Designing a minibinder for a sugar phosphate isomerase/epimerase family protein

A site that combines a strand with nearby helices poses a mixed chemical problem: backbone groups need hydrogen-bond partners, nonpolar side chains need cover, and charged ones need water or a polar neighbor. Here the site belongs to a sugar phosphate isomerase/epimerase family protein from Staphylococcus gallinarum, and the binder has 65 residues. All structures are predicted, and every judgment of binding is computed from them, not measured.

Target sequence: MKLSYYTDSLAHLSLEEVLQRITQQGVYHIELATGGWSPAPHLNLTELLTSETAFLKLQNLLATYQVEIVALNCSGNPLDPRDIGKQHREITINTFKLAEILGVKKIVMMSGLPPATPGDTMPNWIYHYDELATRIERSTYLSMGRNRDTLLARTCSNC

Starting binder: SFVDKDAIPPLSLENDDDEVLAVLYVAKKDGEVRLQWMPGVSPSALTAEEIEEALRIYRNIIADV

The two are predicted to dock like this:
Amino acid sequence: MKLSYYTDSLAHLSLEEVLQRITQQGVYHIELATGGWSPAPHLNLTELLTSETAFLKLQNLLATYQVEIVALNCSGNPLDPRDIGKQHREITINTFKLAEILGVKKIVMMSGLPPATPGDTMPNWIYHYDELATRIERSTYLSMGRNRDTLLARTCSNC
Amino acid sequence: SFVDKDAIPPLSLENDDDEVLAVLYVAKKDGEVRLQWMPGVSPSALTAEEIEEALRIYRNIIADV
């Protein structure tokens, strides 16, 4: 058995303070939000993709505490036709790019269906590359009686 | 909104294959720590000692001064 911590519940602490707190209890795996419904309190997605200094700073911090990122969380509604859906789609695409660079094998996201309506059976307009959100196997988190689909994307399944 | 931001469980218990077996969270109703099994996971997938250890760790992480 191993434990992983989704850091958003400690949004009032810096990422380093979170890492110090969880590693004192023997937890060395984390899940980080990249955006979507989450404000991403511990990660700046755009900065990590555009600044080598920011990327190296994150890697050095993780190495200092011997922490591994085991999942990125971009849960949102990337299928929404409004501007918020466009923003969540961009966050989802950028989360996949970051996962590839970091070697993170799990992405936690919702199905991205247009407001999960009972009549929505073919939400295939998202991202147009193998309809990734509709083809990836999904898992459900307990959300106070509201289930969410979790999509797993593997950047290196054979390593 | 389809998602309540306070509902995402922070602590995950995983097997050796990186599959999530169960999650821990603080229930808003009474402030108590709860365990939720992932769908299709047998309760025998974790020992009592493993569950007790995860509960102790989570309580220590969320304790404020």

Each variant makes one substitution in the incumbent, the best binder so far.

1. What does R56Y do in the binder's helix, where R56 only grazes target Q25? Computed binding stays about level, and the starting design remains the incumbent. The pose shifts, but the tyrosine finds no lasting partner, which suggests that this position adds little to the interface.

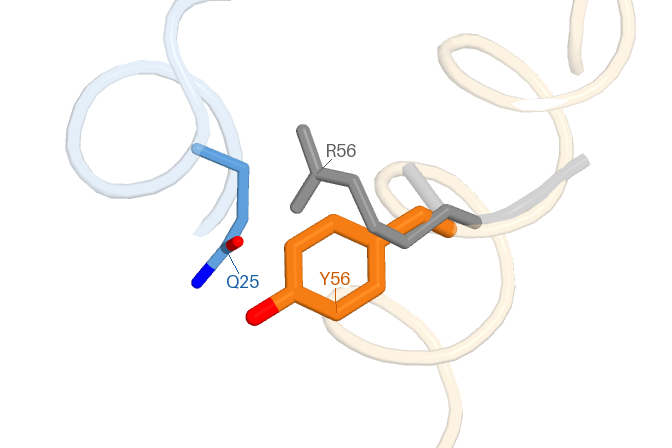
R56Y beside target Q25, with the old side chain in gray, the new one in orange and the target in blue. The close-ups each come from a single predicted structure, whose polar contacts are dashed; a bond that most other predictions lack is treated as absent in the text.

2. How does the charge reversal E14K fare? In the binder's strand, E14 pairs its backbone with target K2, rests against that residue and forms a salt bridge with target K106. The variant outperforms in silico and becomes the incumbent. Binder K14 keeps the contacts with target K2 and gives up the salt bridge. In the adjusted pose, binder D16 gains a backbone hydrogen bond to target K2, while binder A54 and V65 meet target M1 and L10, respectively. These gains may outweigh the lost ion pair.

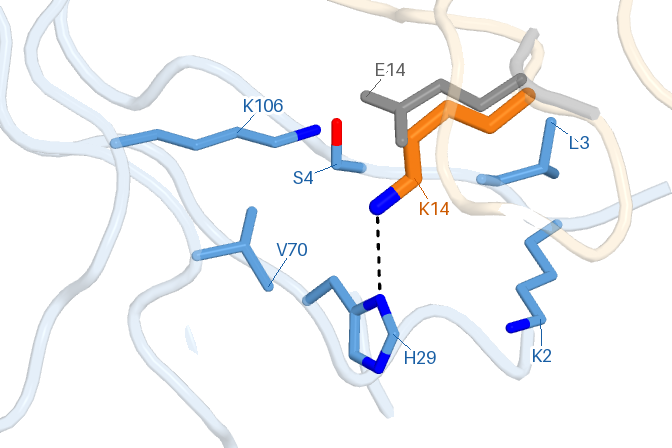
E14K among target K2, L3, S4, H29, V70 and K106.

3. Does S42D matter, in a binder loop where serine has no regular target contact? Predicted affinity is essentially unchanged, so the incumbent stands. The aspartate also lacks a partner, and its charge probably faces water.

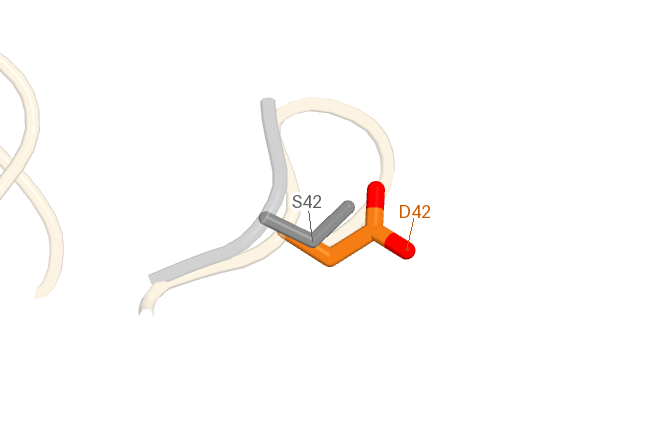
S42D, with no target residue near enough to draw.

4. What comes of F2Y, which adds a hydroxyl to a binder loop residue with no settled contact? The variant performs much like the incumbent in silico and is not kept. Tyrosine makes no steady contact either, so the hydroxyl apparently goes unused.

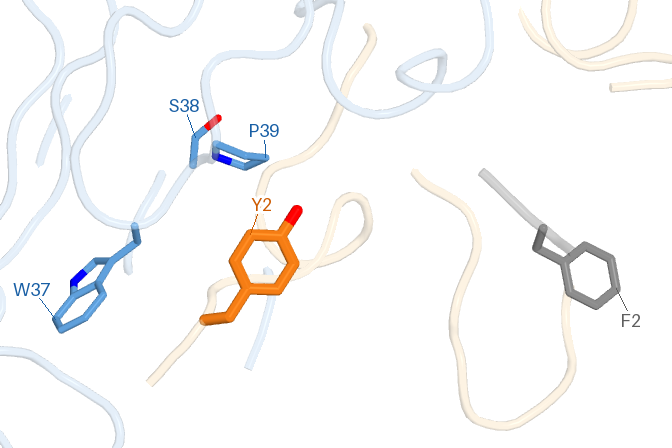
F2Y near target W37, S38 and P39, with the old binder overlaid on the new pose.

5. What happens with A54W, where the small alanine of the binder's helix lies against target M1? Computed binding goes down sharply, and alanine stays. The tryptophan meets target L3 instead, while binder L11 loses its own contact with that leucine. Binder D16 and D18 lose their backbone hydrogen bonds to target K2 and K106, respectively. The bulky ring probably pushes the interface out of alignment, and new packing by binder K14 and D18 does not compensate.

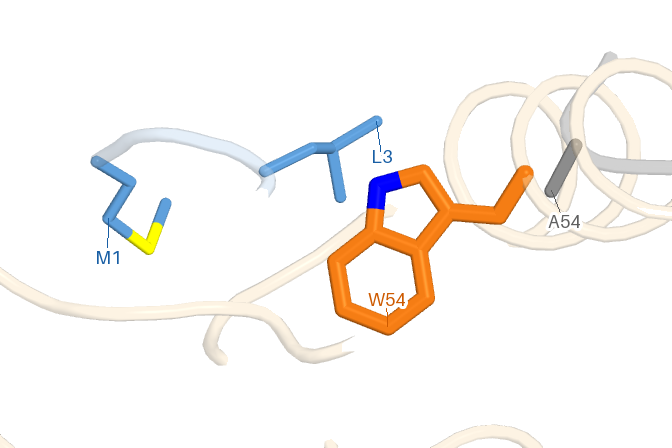
A54W with target M1 and L3.

6. How does I8V, which removes one carbon, affect a binder loop residue resting on target Y6? Modelled binding hardly moves, and isoleucine is retained. Valine still reaches the aromatic residue, so either branched side chain seems adequate.

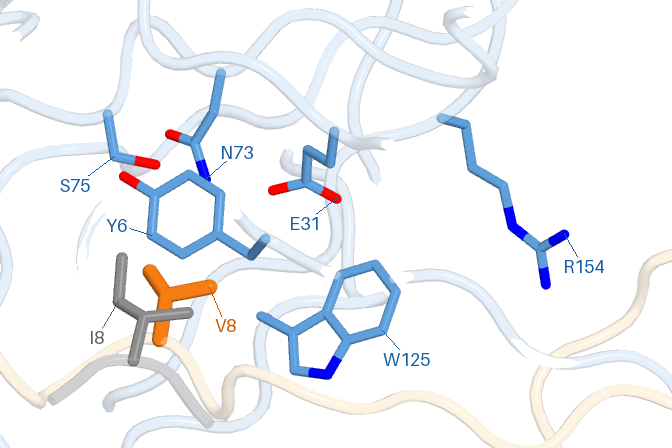
I8V with target Y6 and neighbors including W125 and R154.

7. What does V65A do at the binder's C-terminus, where valine leans on target L10 and H12? The variant roughly ties the incumbent in silico and is set aside. Alanine only brushes target L10, H12 and R21, suggesting that close packing at this chain end contributes little.

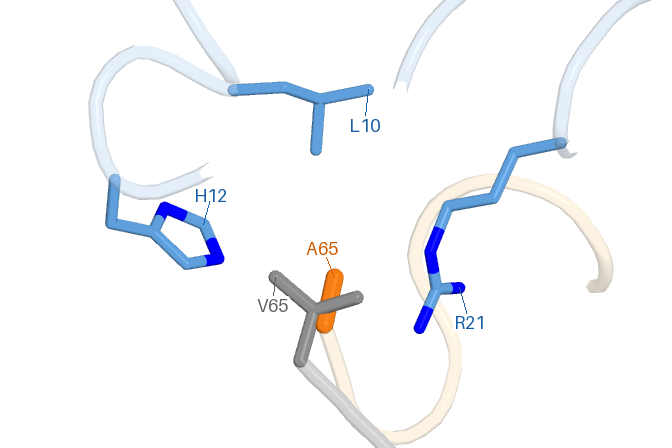
V65A with target L10, H12 and R21.

8. Does the shorter acid of E50D change matters where the binder's helix meets target M1? Expected affinity is about the same, and glutamate remains. Aspartate preserves that contact, and binder I61 gains packing against target R21. Both lengths appear to fit.

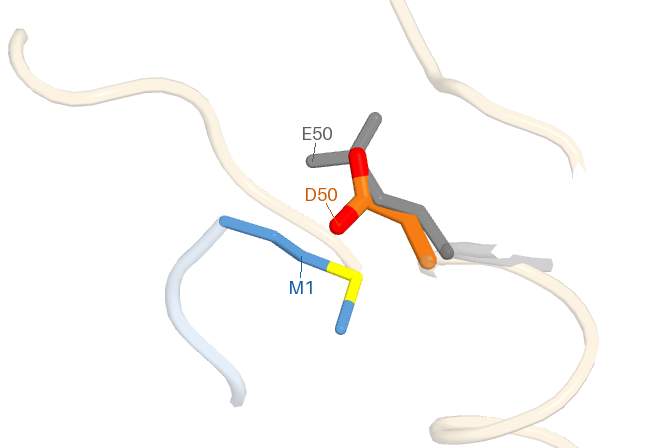
E50D beside target M1.

9. What follows from N60L, given that binder N60 both hydrogen-bonds to target Q25 and lies against it? Computed binding holds steady, leaving the incumbent in place. Leucine keeps the packing without the hydrogen bond. That bond may be worth little, as is common when water competes for the same polar groups.

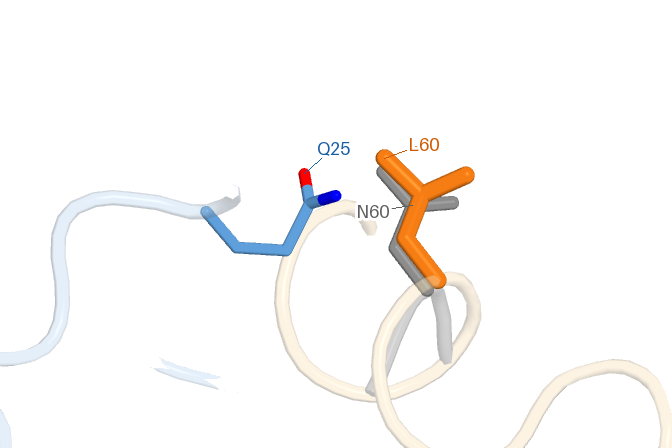
N60L beside target Q25.

10. How does K14A fare, when the binder's lysine offers target K2 both backbone pairing and packing? The substitution is expected to reduce affinity, so lysine stays. Alanine keeps only the backbone bond. Farther away, binder A63 loses its backbone hydrogen bond to target R21, and binder V65 leaves target L10. A long side chain probably helps set the pose, although length cannot be everything, since glutamate also packs here and ranks below lysine.

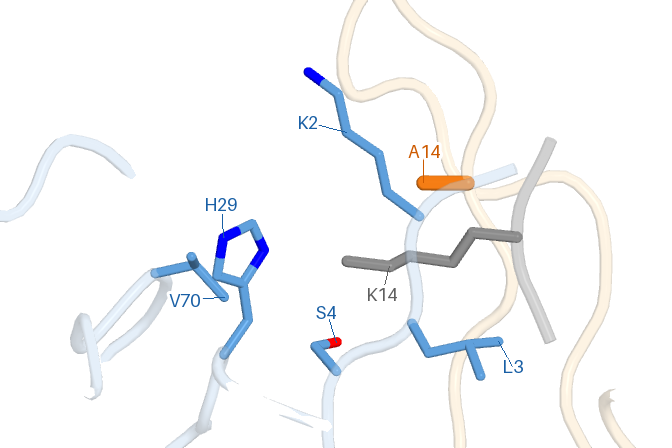
K14A among target K2, L3, S4, H29 and V70.

11. What is the effect of D18W? In its loop, binder D18 forms a salt bridge with target K2 and a backbone hydrogen bond to target K106. The variant underperforms badly in silico and is dropped. The binder adopts a different pose, with tryptophan against target K2, S4, H29, V70 and G145. This broad contact apparently cannot replace a well-placed polar anchor, though the effects of lost charge and added bulk cannot be separated.

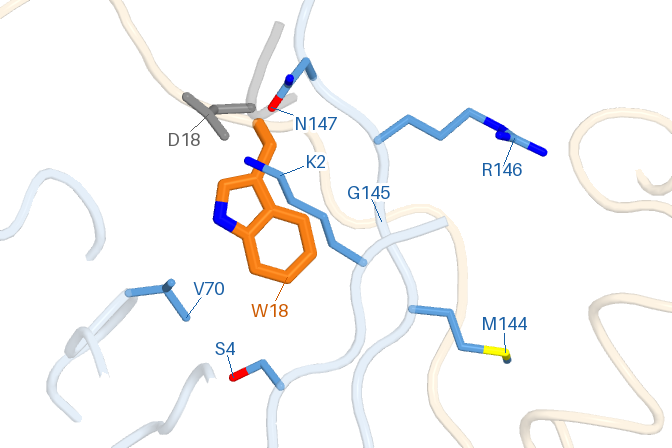
D18W near target K2, S4, V70 and G145, with the old binder overlaid on the new pose.

12. What does I61T do in the binder's helix? I61 nestles among target Y5, I22 and Q25, and its backbone hydrogen-bonds to target R21. Predicted affinity falls steeply, and the incumbent is unchanged. No reliable pose emerges, so the threonine's contacts are unknown. A smaller, polar side chain plausibly suits this largely nonpolar patch poorly, because burying a hydroxyl without a partner is costly.

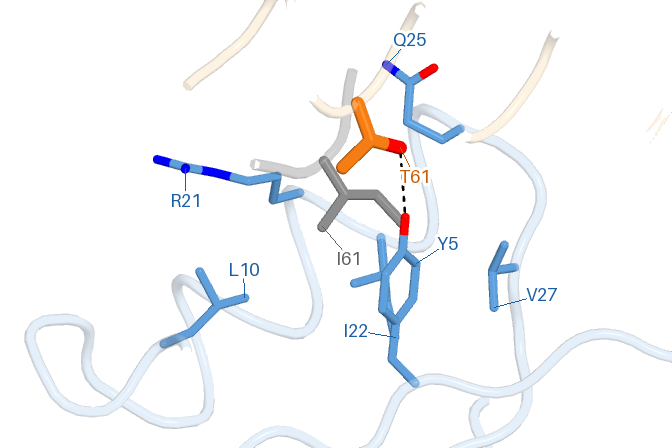
I61T with target Y5, L10, R21, I22, Q25 and V27.

13. Does A7Q make a difference at a binder loop position with no persistent target contact? Computed binding is much the same, and alanine is kept. Glutamine finds no regular partner. Binder V65 slips off target L10, again suggesting that this contact is dispensable.

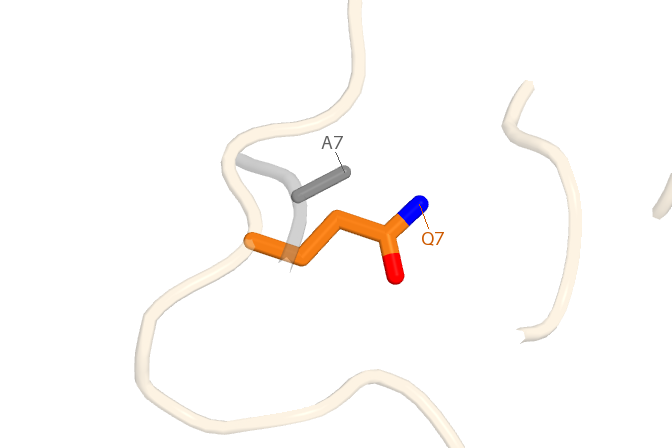
A7Q, with the old binder overlaid on the new pose and no target residue near enough to draw.

14. How does P10G play out in the binder's strand? P10 sits against target Y5 and S9 and pairs its backbone with target Y6. Computed binding goes up, and this variant, which also carries E14K, becomes the incumbent. Glycine gives up the packing but keeps the backbone bond. Binder I8 now also reaches target D8 and S9, and binder P9 settles on target Y6. Removing proline's rigid ring may let the preceding loop fit more closely.

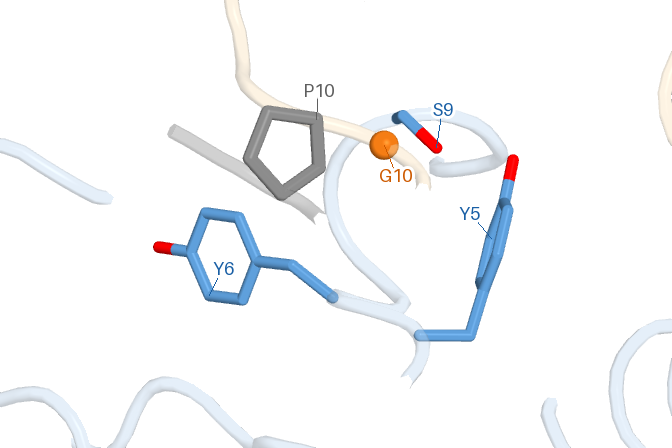
P10G with target Y5, Y6 and S9.

15. What does I8V do now that binder I8 touches target Y6, D8 and S9? Predicted affinity again changes little, so isoleucine stays. Valine keeps the same partners, implying that the extra carbon is unimportant in this arrangement too.

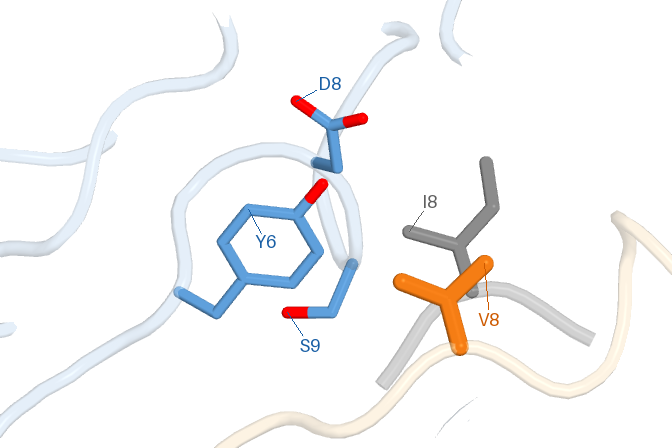
I8V with target Y6, D8 and S9.

16. How does F2Y behave in this incumbent, where binder F2 still has no stable target contact? The two designs come out about even in silico, and the substitution is not adopted. Tyrosine likewise stays unengaged, consistent with a position outside the interface.

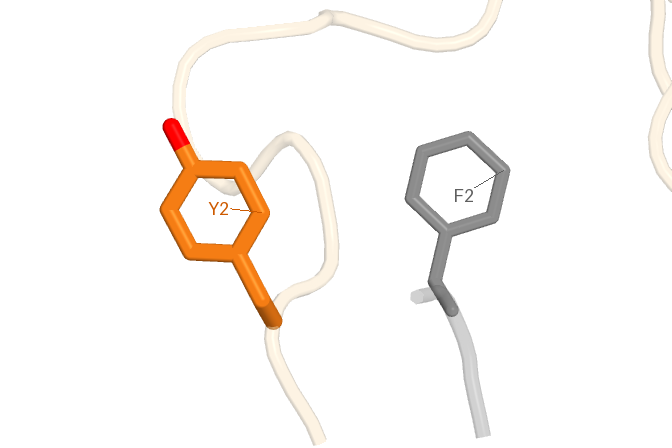
F2Y, with the old binder overlaid on the new pose and no target residue near enough to draw.

The best design overall carries E14K and P10G. It far outperforms the starting binder in silico, and its interface is predicted with confidence.

Final binder: SFVDKDAIPGLSLKNDDDEVLAVLYVAKKDGEVRLQWMPGVSPSALTAEEIEEALRIYRNIIADV

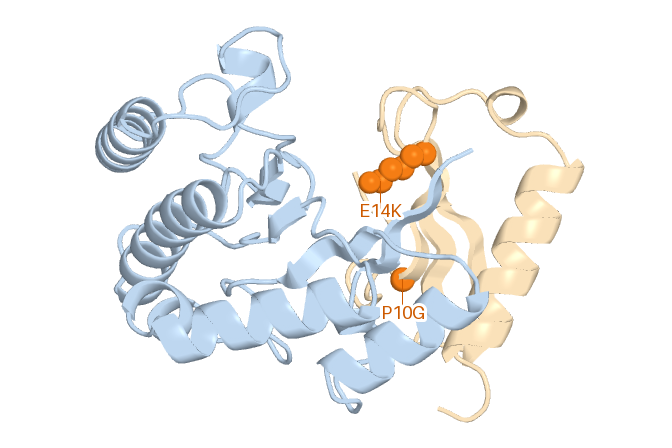
The final complex, with the target in pale blue, the binder in pale orange and the side chains that differ from the start as orange spheres.

The predictions favor a binder strand whose positions 10, 12 and 14 pair with the backbone of target Y6, S4 and K2. Glycine is preferred to proline at binder position 10, and lysine to glutamate or alanine at 14. Between them, binder L11 and L13 cover target M1, L3, Y5 and V27, helped by binder I57 and Y58 from the helix, though none of these is tested by substitution.

Around that strand, the predictions favor a small acid at binder position 18 to pair with target K2, a small side chain at 54 against target M1, and a nonpolar one such as isoleucine at 61 against target Y5 and I22. Binder positions 8, 50, 60 and 65 tolerate the alternatives tried, while the substitutions at 2, 7, 42 and 56 offer no clear computed gain. The changes to avoid, on this modelled evidence, are tryptophan at 18 or 54, threonine at 61 and trimming the lysine at 14 to alanine.